# An antibody Fv against an archaeal DUF357 protein

The binder covers a largely helical surface of a DUF357 domain-containing protein from a Candidatus Bathyarchaeota archaeon, where aromatic side chains lie among acidic and basic ones. Every structure and outcome here comes from prediction, with no binding ever measured.

Target: MKKCKDKAEAYIKKIESVFIKVKFKDSRKEVNEIFDYAKRYWLDAKYFFNEKDFASALACISYAEGILDALRLLNLIEFNWE

Starting design: VH: QVQLLESGAELARPGASVKLSCKASGYGSYFARIQWVRQRPGQGLEWIGAIALHNDKTRYSQKFKGKATLTADTSSSTASMQLSSLASEDSAVYYCARAHGVMDYWGQGTSVTVSS VL: DIQMTQSPSSLSASLGGKVTITCKANQDVEKYVAWYQHKPGKGPRLLIYYASWLQSGISSRFSGSGSGRDYSFSISNLEPEDAATYYCLQNHNYPWTFGGGTKLEIK

A model of the two together, with the target as the first chain:
């Protein structure tokens, strides 16, 4: 529980910075739709964090990270991790 | 694409109960929540409550505690709302919506009419 | 409970024009504000979430802004199909709460 809380909180902040600094390398609507999924999981992570459901918060933010990293590795978006 | 299909219109007598259903298709987020919203004639939108599909945890607006009961069946991707002790003021259109960060997809609405 | 005070309650505007609708919360909602379009006989449609993020598939004629307690929503280059009732929603804390709505007529 406490490990999940600390990790969830840290990752929520990390992912927020990506939304500010990301650059799109591909403008297809499908890329934007998938990127929006990361935003939705980020919002759910904050929701569950505020509900003190830290396991769900960590799971949601991990989905957001996975989506963003996949888009980055495919060179569809550009950003650097912290 | 996410689609929410709501059950059909209900006509009920005062004091009865009705059960509305909302079936989600075309998408699966493990963490999705089904939200319920109503609109009485000539009124704005009112939030009723929510149920998380992954753990059945519910939240209710204070106004609807004791009036609405939310359940979900994850195997069929169906959420239900039972409205009890119906009165004329419960006549409204009732919407379900999927929340993934925010309510993004909505059903078509179910009309409930309570008449003597 | 968080109250969302939406203004104006009704609005009439010309084709090609621009309108702005506001919502004020009685406490900080940290940008957890969404904007919905609602037409009779249909479910509401999400336009804007997290104050300023445009929903996928929604025209960029719709925009939102704000922080803290004060939020705005605008429609530019008005079209006939924009005639509808618009609602803000806070989804910061349960219970989630809607503003009172703004009925937009296109003249």
């Amino acid at each position: 529980m406490k490990k999940c809380k600390d990790k969830a909180e840290a990752y929520i902040k990390k992912i927020e910075s990506v939304f500010i600094k990301v650059k799109f390398k591909d403008s297809r609507k499908e890329v934007n739709e998938i990127f929006d999924y990361a935003k939705r999981y980020w919002l759910d992570a904050k929701y569950f964090f505020n509900e003190k459901d830290f396991a769900s918060a960590l799971a949601c933010i991990s989905y957001a990270e996975g989506i963003l990293d996949a888009l980055r590795l495919l060179n569809l978006i550009e950003f650097n991790w912290e | 694409q996410v689609q929410l299909l709501e059950s059909g219109a209900e006509l009920a007598r005062p004091g009865a109960s009705v059960k509305l259903s909302c079936k989600a298709s075309g998408y699966g987020s493990y963490f999705a929540r089904i939200q319920w919203v109503r609109q009485r004639p000539g009124q704005g939108l009112e939030w009723i409550g929510a149920i998380a599909l992954h753990n059945d945890k519910t939240r209710y607006s204070q106004k609807f505690k004791g009036k609405a009961t939310l359940t979900a069946d994850t195997s069929s991707s169906t959420a239900s709302m039972q409205l009890s002790s119906l009165a004329s003021e419960d006549s409204a259109v009732y919407y379900c919506a999927r929340a993934h960060g925010v309510m993004d997809y909505w059903g078509q609405g179910t009309s409930v009419t309570v008449s003597s | 409970d968080i109250q969302m005070t939406q203004s104006p309650s009704s609005l009439s505007a010309s084709l090609g024009g621009k309108v702005t609708i506001t919502c004020k919360a009685n406490q900080d909602v940290e940008k957890y504000v969404a904007w919905y379009q609602h037409k009779p006989g249909k479910g509401p449609r999400l336009l804007i979430y997290y104050a300023s993020w445009l929903q996928s598939g929604i025209s960029s004629r719709f925009s939102g802004s704000g922080s803290g307690r004060d939020y705005s929503f605008s429609i530019s280059n008005l079209e006939p199909e924009d005639a509808a009732t618009y609602y803000c929603l806070q989804n910061h804390n349960y219970p989630w709460t809607f503003g009172g709505g703004t009925k937009l007529e296109i003249k």

H: and L: mark the binder's heavy and light chains, each numbered sequentially; target residues have no prefix. Each variant is built on the current lead and compared with it.

## The heavy-chain loops and the CDR-L2 region

What happens with H:K57R + H:V102E, in CDR-H2 and CDR-H3? Predicted affinity holds about level, and the starting design remains the lead. The lysine's salt bridge to E51 dwindles to a glancing arginine contact, and the glutamate gives up the valine's packing against R40. Neither original contact appears essential.

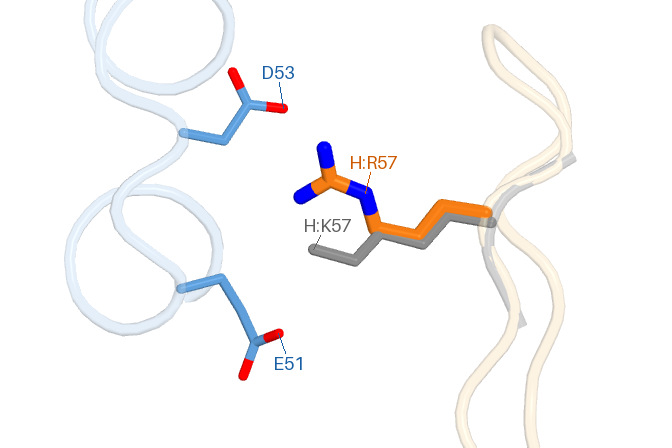
H:K57R near E51 and D53, with the old side chain gray, the new one orange and target residues blue. Only one of the repeated predictions is pictured each time, with dashes for its possible hydrogen bonds; the text follows the consensus of the predictions, so the two can differ.

How does H:K57E + L:Y49D + L:Y50D fare, with its light-chain changes in CDR-L2 and the adjoining framework? It is a far poorer predicted binder. H:E57 trades the E51 salt bridge for a like-charge encounter with D53. L:D49 pairs with R40, but the tyrosines' packing against R40, W42 and L43 largely disappears. Repulsion and uncovered hydrophobic surface may both contribute.

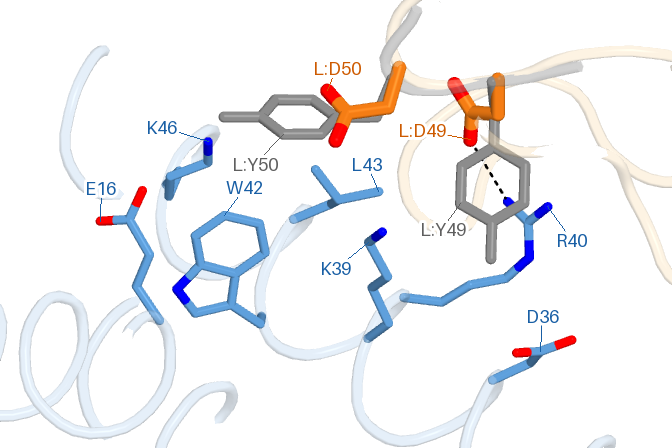
L:Y49D and L:Y50D beside K39, R40, W42 and L43.

What about H:F31V + H:R33L + H:H54N, across CDR-H1 and CDR-H2? The variant underperforms in silico. H:F31 nestles among F48, S56, A59, C60 and Y63, where the shorter valine finds no lasting contact. Leucine keeps the arginine's packing on Y47 but cannot form its salt bridge to D44, and asparagine loses the histidine's contact with F48. Any of these losses could matter.

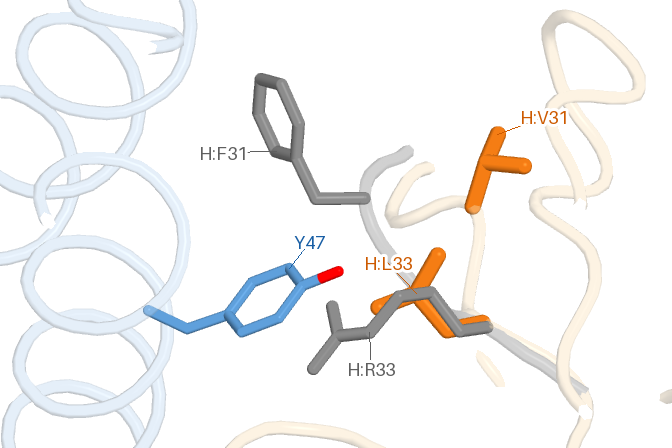
H:F31V and H:R33L near Y47, with the old binder overlaid on the new pose.

## The light-chain loops and CDR-H1

What does L:Y32H do in CDR-L1? Predicted affinity rises, and this variant becomes the current lead. Histidine keeps the tyrosine's hydrogen bond and packing with K46 while letting go of L43. Elsewhere, L:S56 gains a backbone hydrogen bond to D36. The contacts offer no clear reason for the gain.

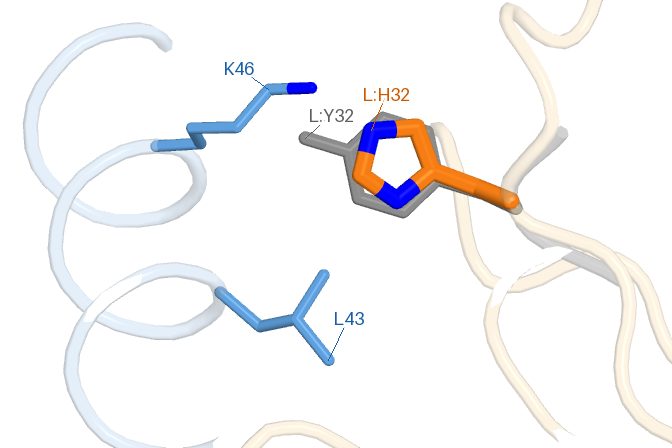
L:Y32H beside L43 and K46.

And H:Y27W + L:Y94F, in CDR-H1 and CDR-L3? This is a better predicted binder, and both changes carry forward. Tryptophan loses the tyrosine's contact with Y37, while L:F94, lacking a hydroxyl, extends its packing from Y47 to N50 and E51. H:R33 and H:A52 also settle against F48. Broader packing may help, though neither change can take the credit alone.

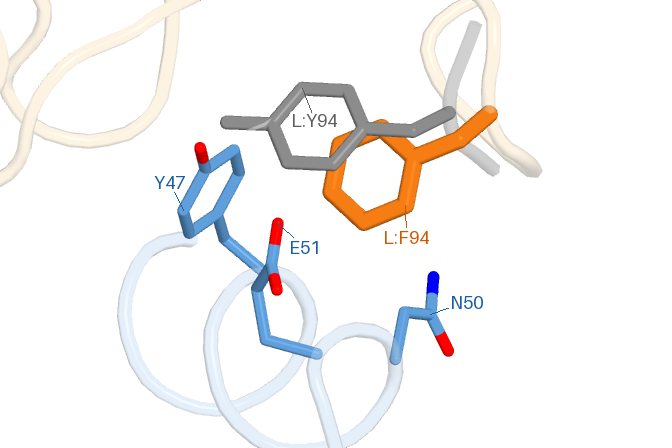
L:Y94F near Y47, N50 and E51, with the old binder overlaid on the new pose.

## CDR-H3 and its neighbours

Where does H:R33G + H:G101K + L:Y49F take the design? Predicted affinity falls sharply. Glycine at H:33 abandons the D44 salt bridge and the packing on Y47 and F48. Lysine at H:101, in CDR-H3, presses against L43 and D44 but loses the glycine's backbone hydrogen bond to D44. L:F49 still packs, without the hydroxyl that bonded to R40. The whole pose shifts, and H:F31 slips off A59 and Y63.

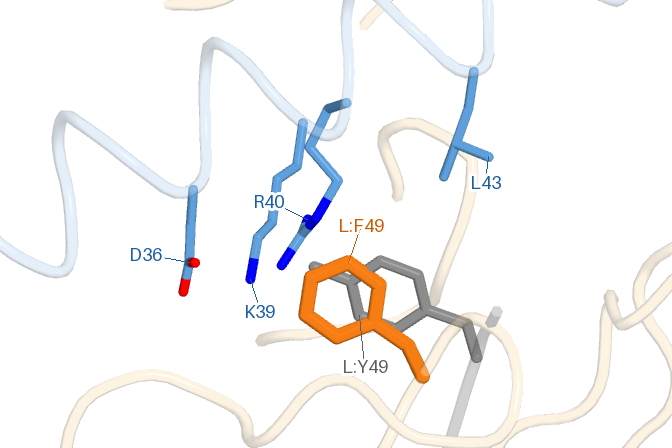
L:Y49F among D36, K39, R40 and L43.

What comes of H:A99E + H:H100F in CDR-H3, together with L:F94Y? The variant outperforms the current lead in silico and replaces it. H:F100 keeps the histidine's backbone hydrogen bond to R40 and its packing on R40 and Y41, and also reaches Y37. The restored L:Y94 leaves N50 and E51 but hydrogen-bonds to Y47, which H:E99 only brushes; the alanine had no steady partner. A hydrophobic ring among the target's tyrosines plausibly helps, though its effect is not isolated.

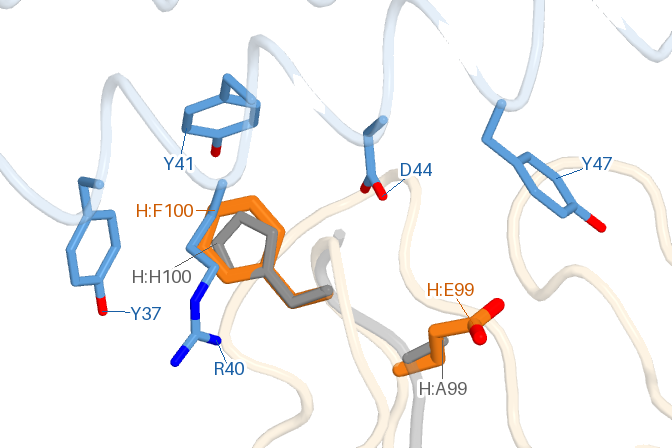
H:H100F and H:A99E near Y37, R40, Y41, D44 and Y47.

How does H:K57Y + H:F100Y + L:N93D compare? It is a much poorer predicted binder. H:Y57 loses the E51 salt bridge, and H:Y100 packs as phenylalanine does but loses the backbone bond to R40. L:93, in CDR-L3, makes no steady contact either way. H:E99 also ends up close to the like-charged D44. The added hydroxyl at H:100 may disturb the loop, but the cause remains open.

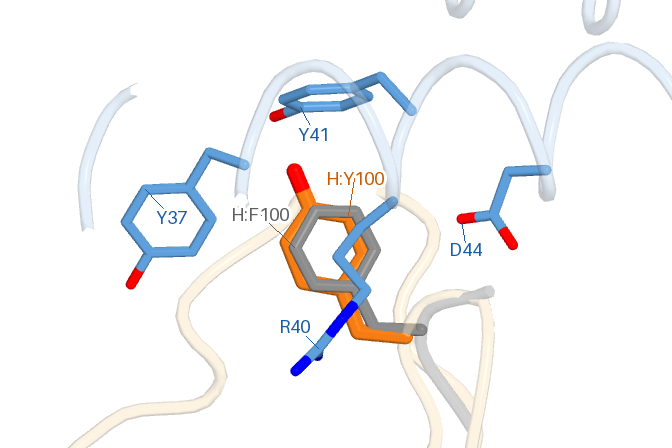
H:F100Y among Y37, R40, Y41 and D44.

What does H:G101Y do on its own? Predicted affinity drops steeply. The ring packs against R40 and L43, but the backbone hydrogen bond to D44 goes, as do the contacts of H:R33 with Y47, H:H54 with F48 and H:K57 with E51. Glycine probably lets the loop approach the helix in a way that a side chain prevents.

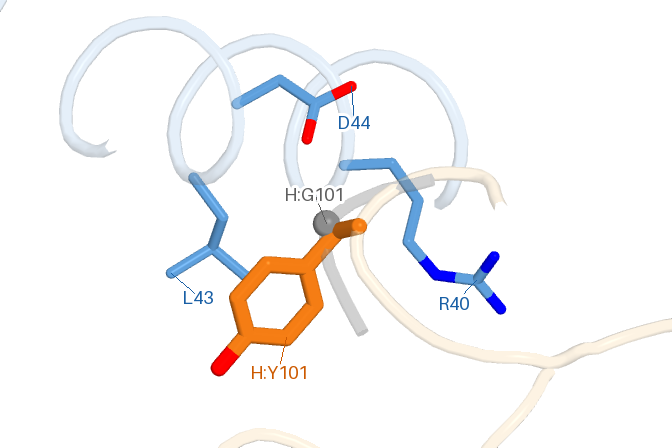
H:G101Y beside R40, L43 and D44.

What follows from H:F31E + H:G101S? This variant underperforms in silico. Glutamate, a charged group facing a mostly nonpolar patch, keeps none of the phenylalanine's contacts. Serine, small as it is, behaves like tyrosine at H:101, packing on R40 and L43 and losing the bond to D44. That suggests little room for any side chain, though the two changes cannot be separated.

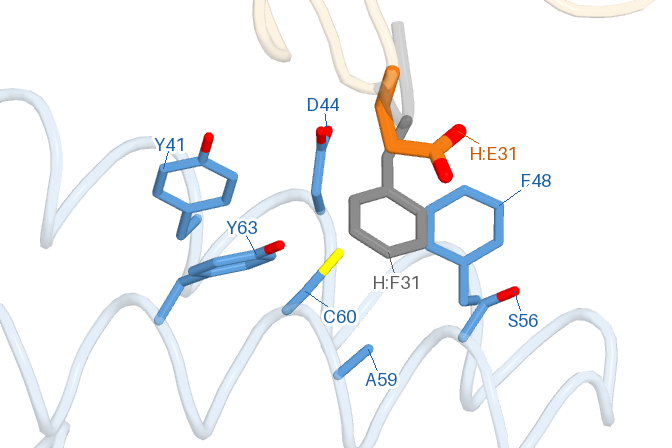
H:F31E facing F48, S56, A59, C60 and Y63.

## Around CDR-H1 and the light-chain aromatics

How does the design respond to H:S29D + H:F31N + L:Y49F? Predicted affinity falls. Aspartate at H:29, in CDR-H1, loses the serine's faint contact with Y41, and asparagine retains only F48 from the patch that phenylalanine covers. L:F49 stays against R40 and L43 without its hydrogen bond. Smaller or polar residues at H:31 repeatedly accompany a decline, though always alongside other changes.

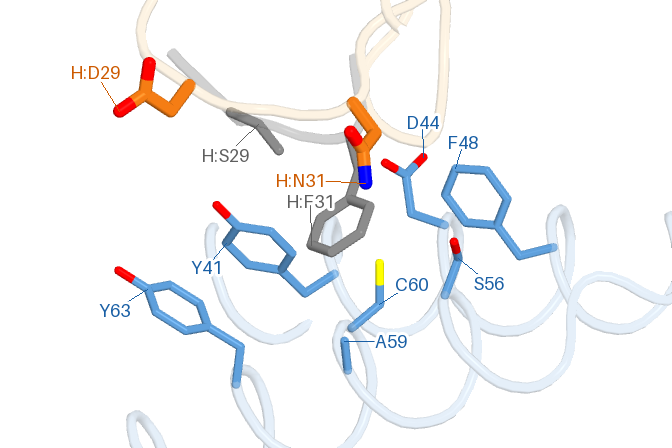
H:F31N and H:S29D near Y41, F48, S56, A59, C60 and Y63.

What about L:N93K + L:Y94L, both in CDR-L3? Predicted affinity is essentially unchanged, so the current lead stays. L:93 again has no steady partner, while leucine merely grazes Y47 and E51, giving up the tyrosine's packing and hydrogen bond with Y47. Those contacts seem dispensable.

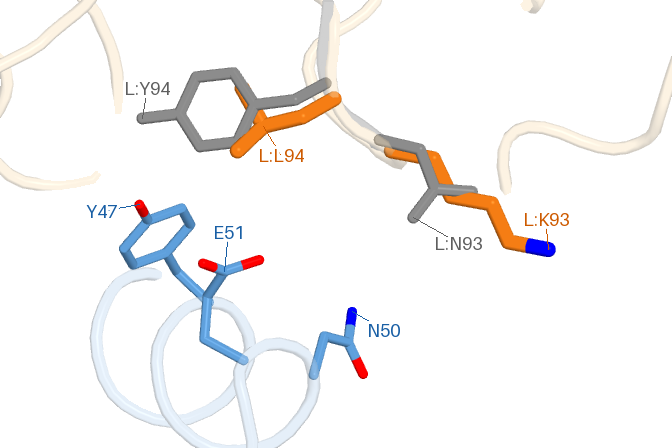
L:Y94L and L:N93K near Y47, N50 and E51.

What does H:G101L + L:Y50F bring? It badly underperforms in silico. The model cannot place the binder with confidence, so nothing can be said about what replaces the glycine's bond to D44 or the tyrosine's packing on W42 and L43. Given the earlier results at H:101, leucine is the likelier cause, but this is an inference.

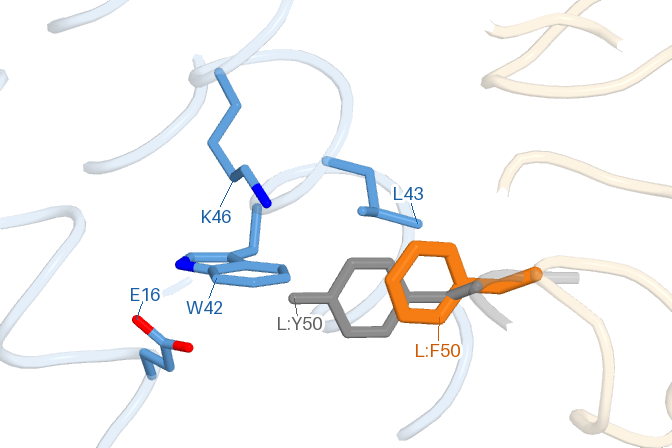
L:Y50F with E16, W42, L43 and K46.

What is the effect of L:H32F? The variant performs about equally in silico and is not kept. Phenylalanine cannot make the histidine's hydrogen bond to K46, but it packs against that lysine and regains L43. Nonpolar contact may compensate, although this leaves unexplained why tyrosine, which offers both, fares worse than histidine.

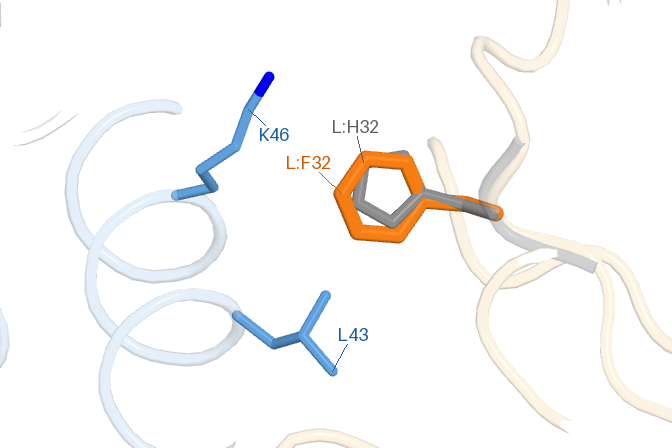
L:H32F beside L43 and K46.

And how does H:S29T + L:Y94S turn out? Predicted affinity barely moves, and the current lead stands. Threonine turns the serine's faint contact with Y41 into packing and a hydrogen bond, while L:S94 loses Y47 altogether. The effects may cancel, or both may be small.

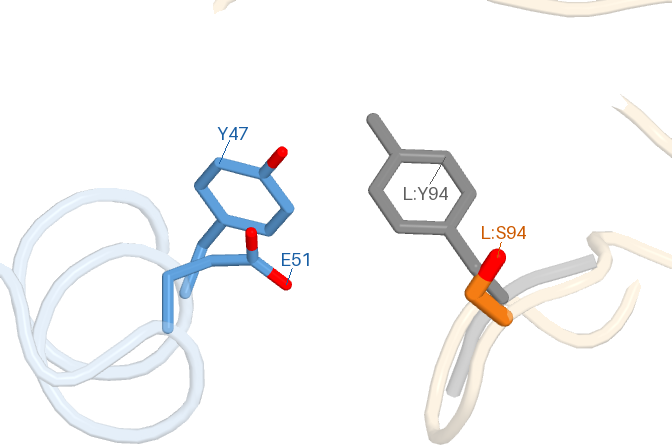
L:Y94S near Y47 and E51.

## The whole interface

The best design carries H:Y27W + H:A99E + H:H100F + L:Y32H, with L:94 back at tyrosine. It is a far better predicted binder than the start, and its interface is modelled with confidence.

Final design: VH: QVQLLESGAELARPGASVKLSCKASGWGSYFARIQWVRQRPGQGLEWIGAIALHNDKTRYSQKFKGKATLTADTSSSTASMQLSSLASEDSAVYYCAREFGVMDYWGQGTSVTVSS VL: DIQMTQSPSSLSASLGGKVTITCKANQDVEKHVAWYQHKPGKGPRLLIYYASWLQSGISSRFSGSGSGRDYSFSISNLEPEDAATYYCLQNHNYPWTFGGGTKLEIK

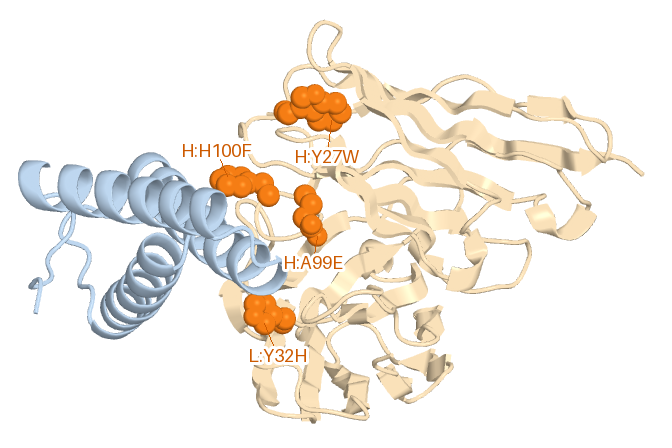
The final complex, with the target pale blue, the binder pale orange and side chains that differ from the start as orange spheres.

The predictions favor a CDR-H3 lying close against the target helix, with glycine at H:101 bonding to D44 through its backbone and phenylalanine at H:100 among Y37, R40 and Y41. They also favor phenylalanine at H:31 for the patch around F48 and Y63, and aromatic rings at L:49, L:50 and L:53 over W42, L43 and their neighbours. Complementary charges surround this packing: H:R33 meets D44, H:D104 meets R40, and H:K57 and H:R59 meet E51. Histidine or phenylalanine suits L:32 beside K46, and L:94 tolerates varied side chains.

The clearest thing to avoid is a side chain at H:101. With less certainty, because the changes came in groups, the predictions also disfavor small or polar residues at H:31, removing H:R33, an acid at H:57, and aspartates in place of the tyrosines at L:49 and L:50.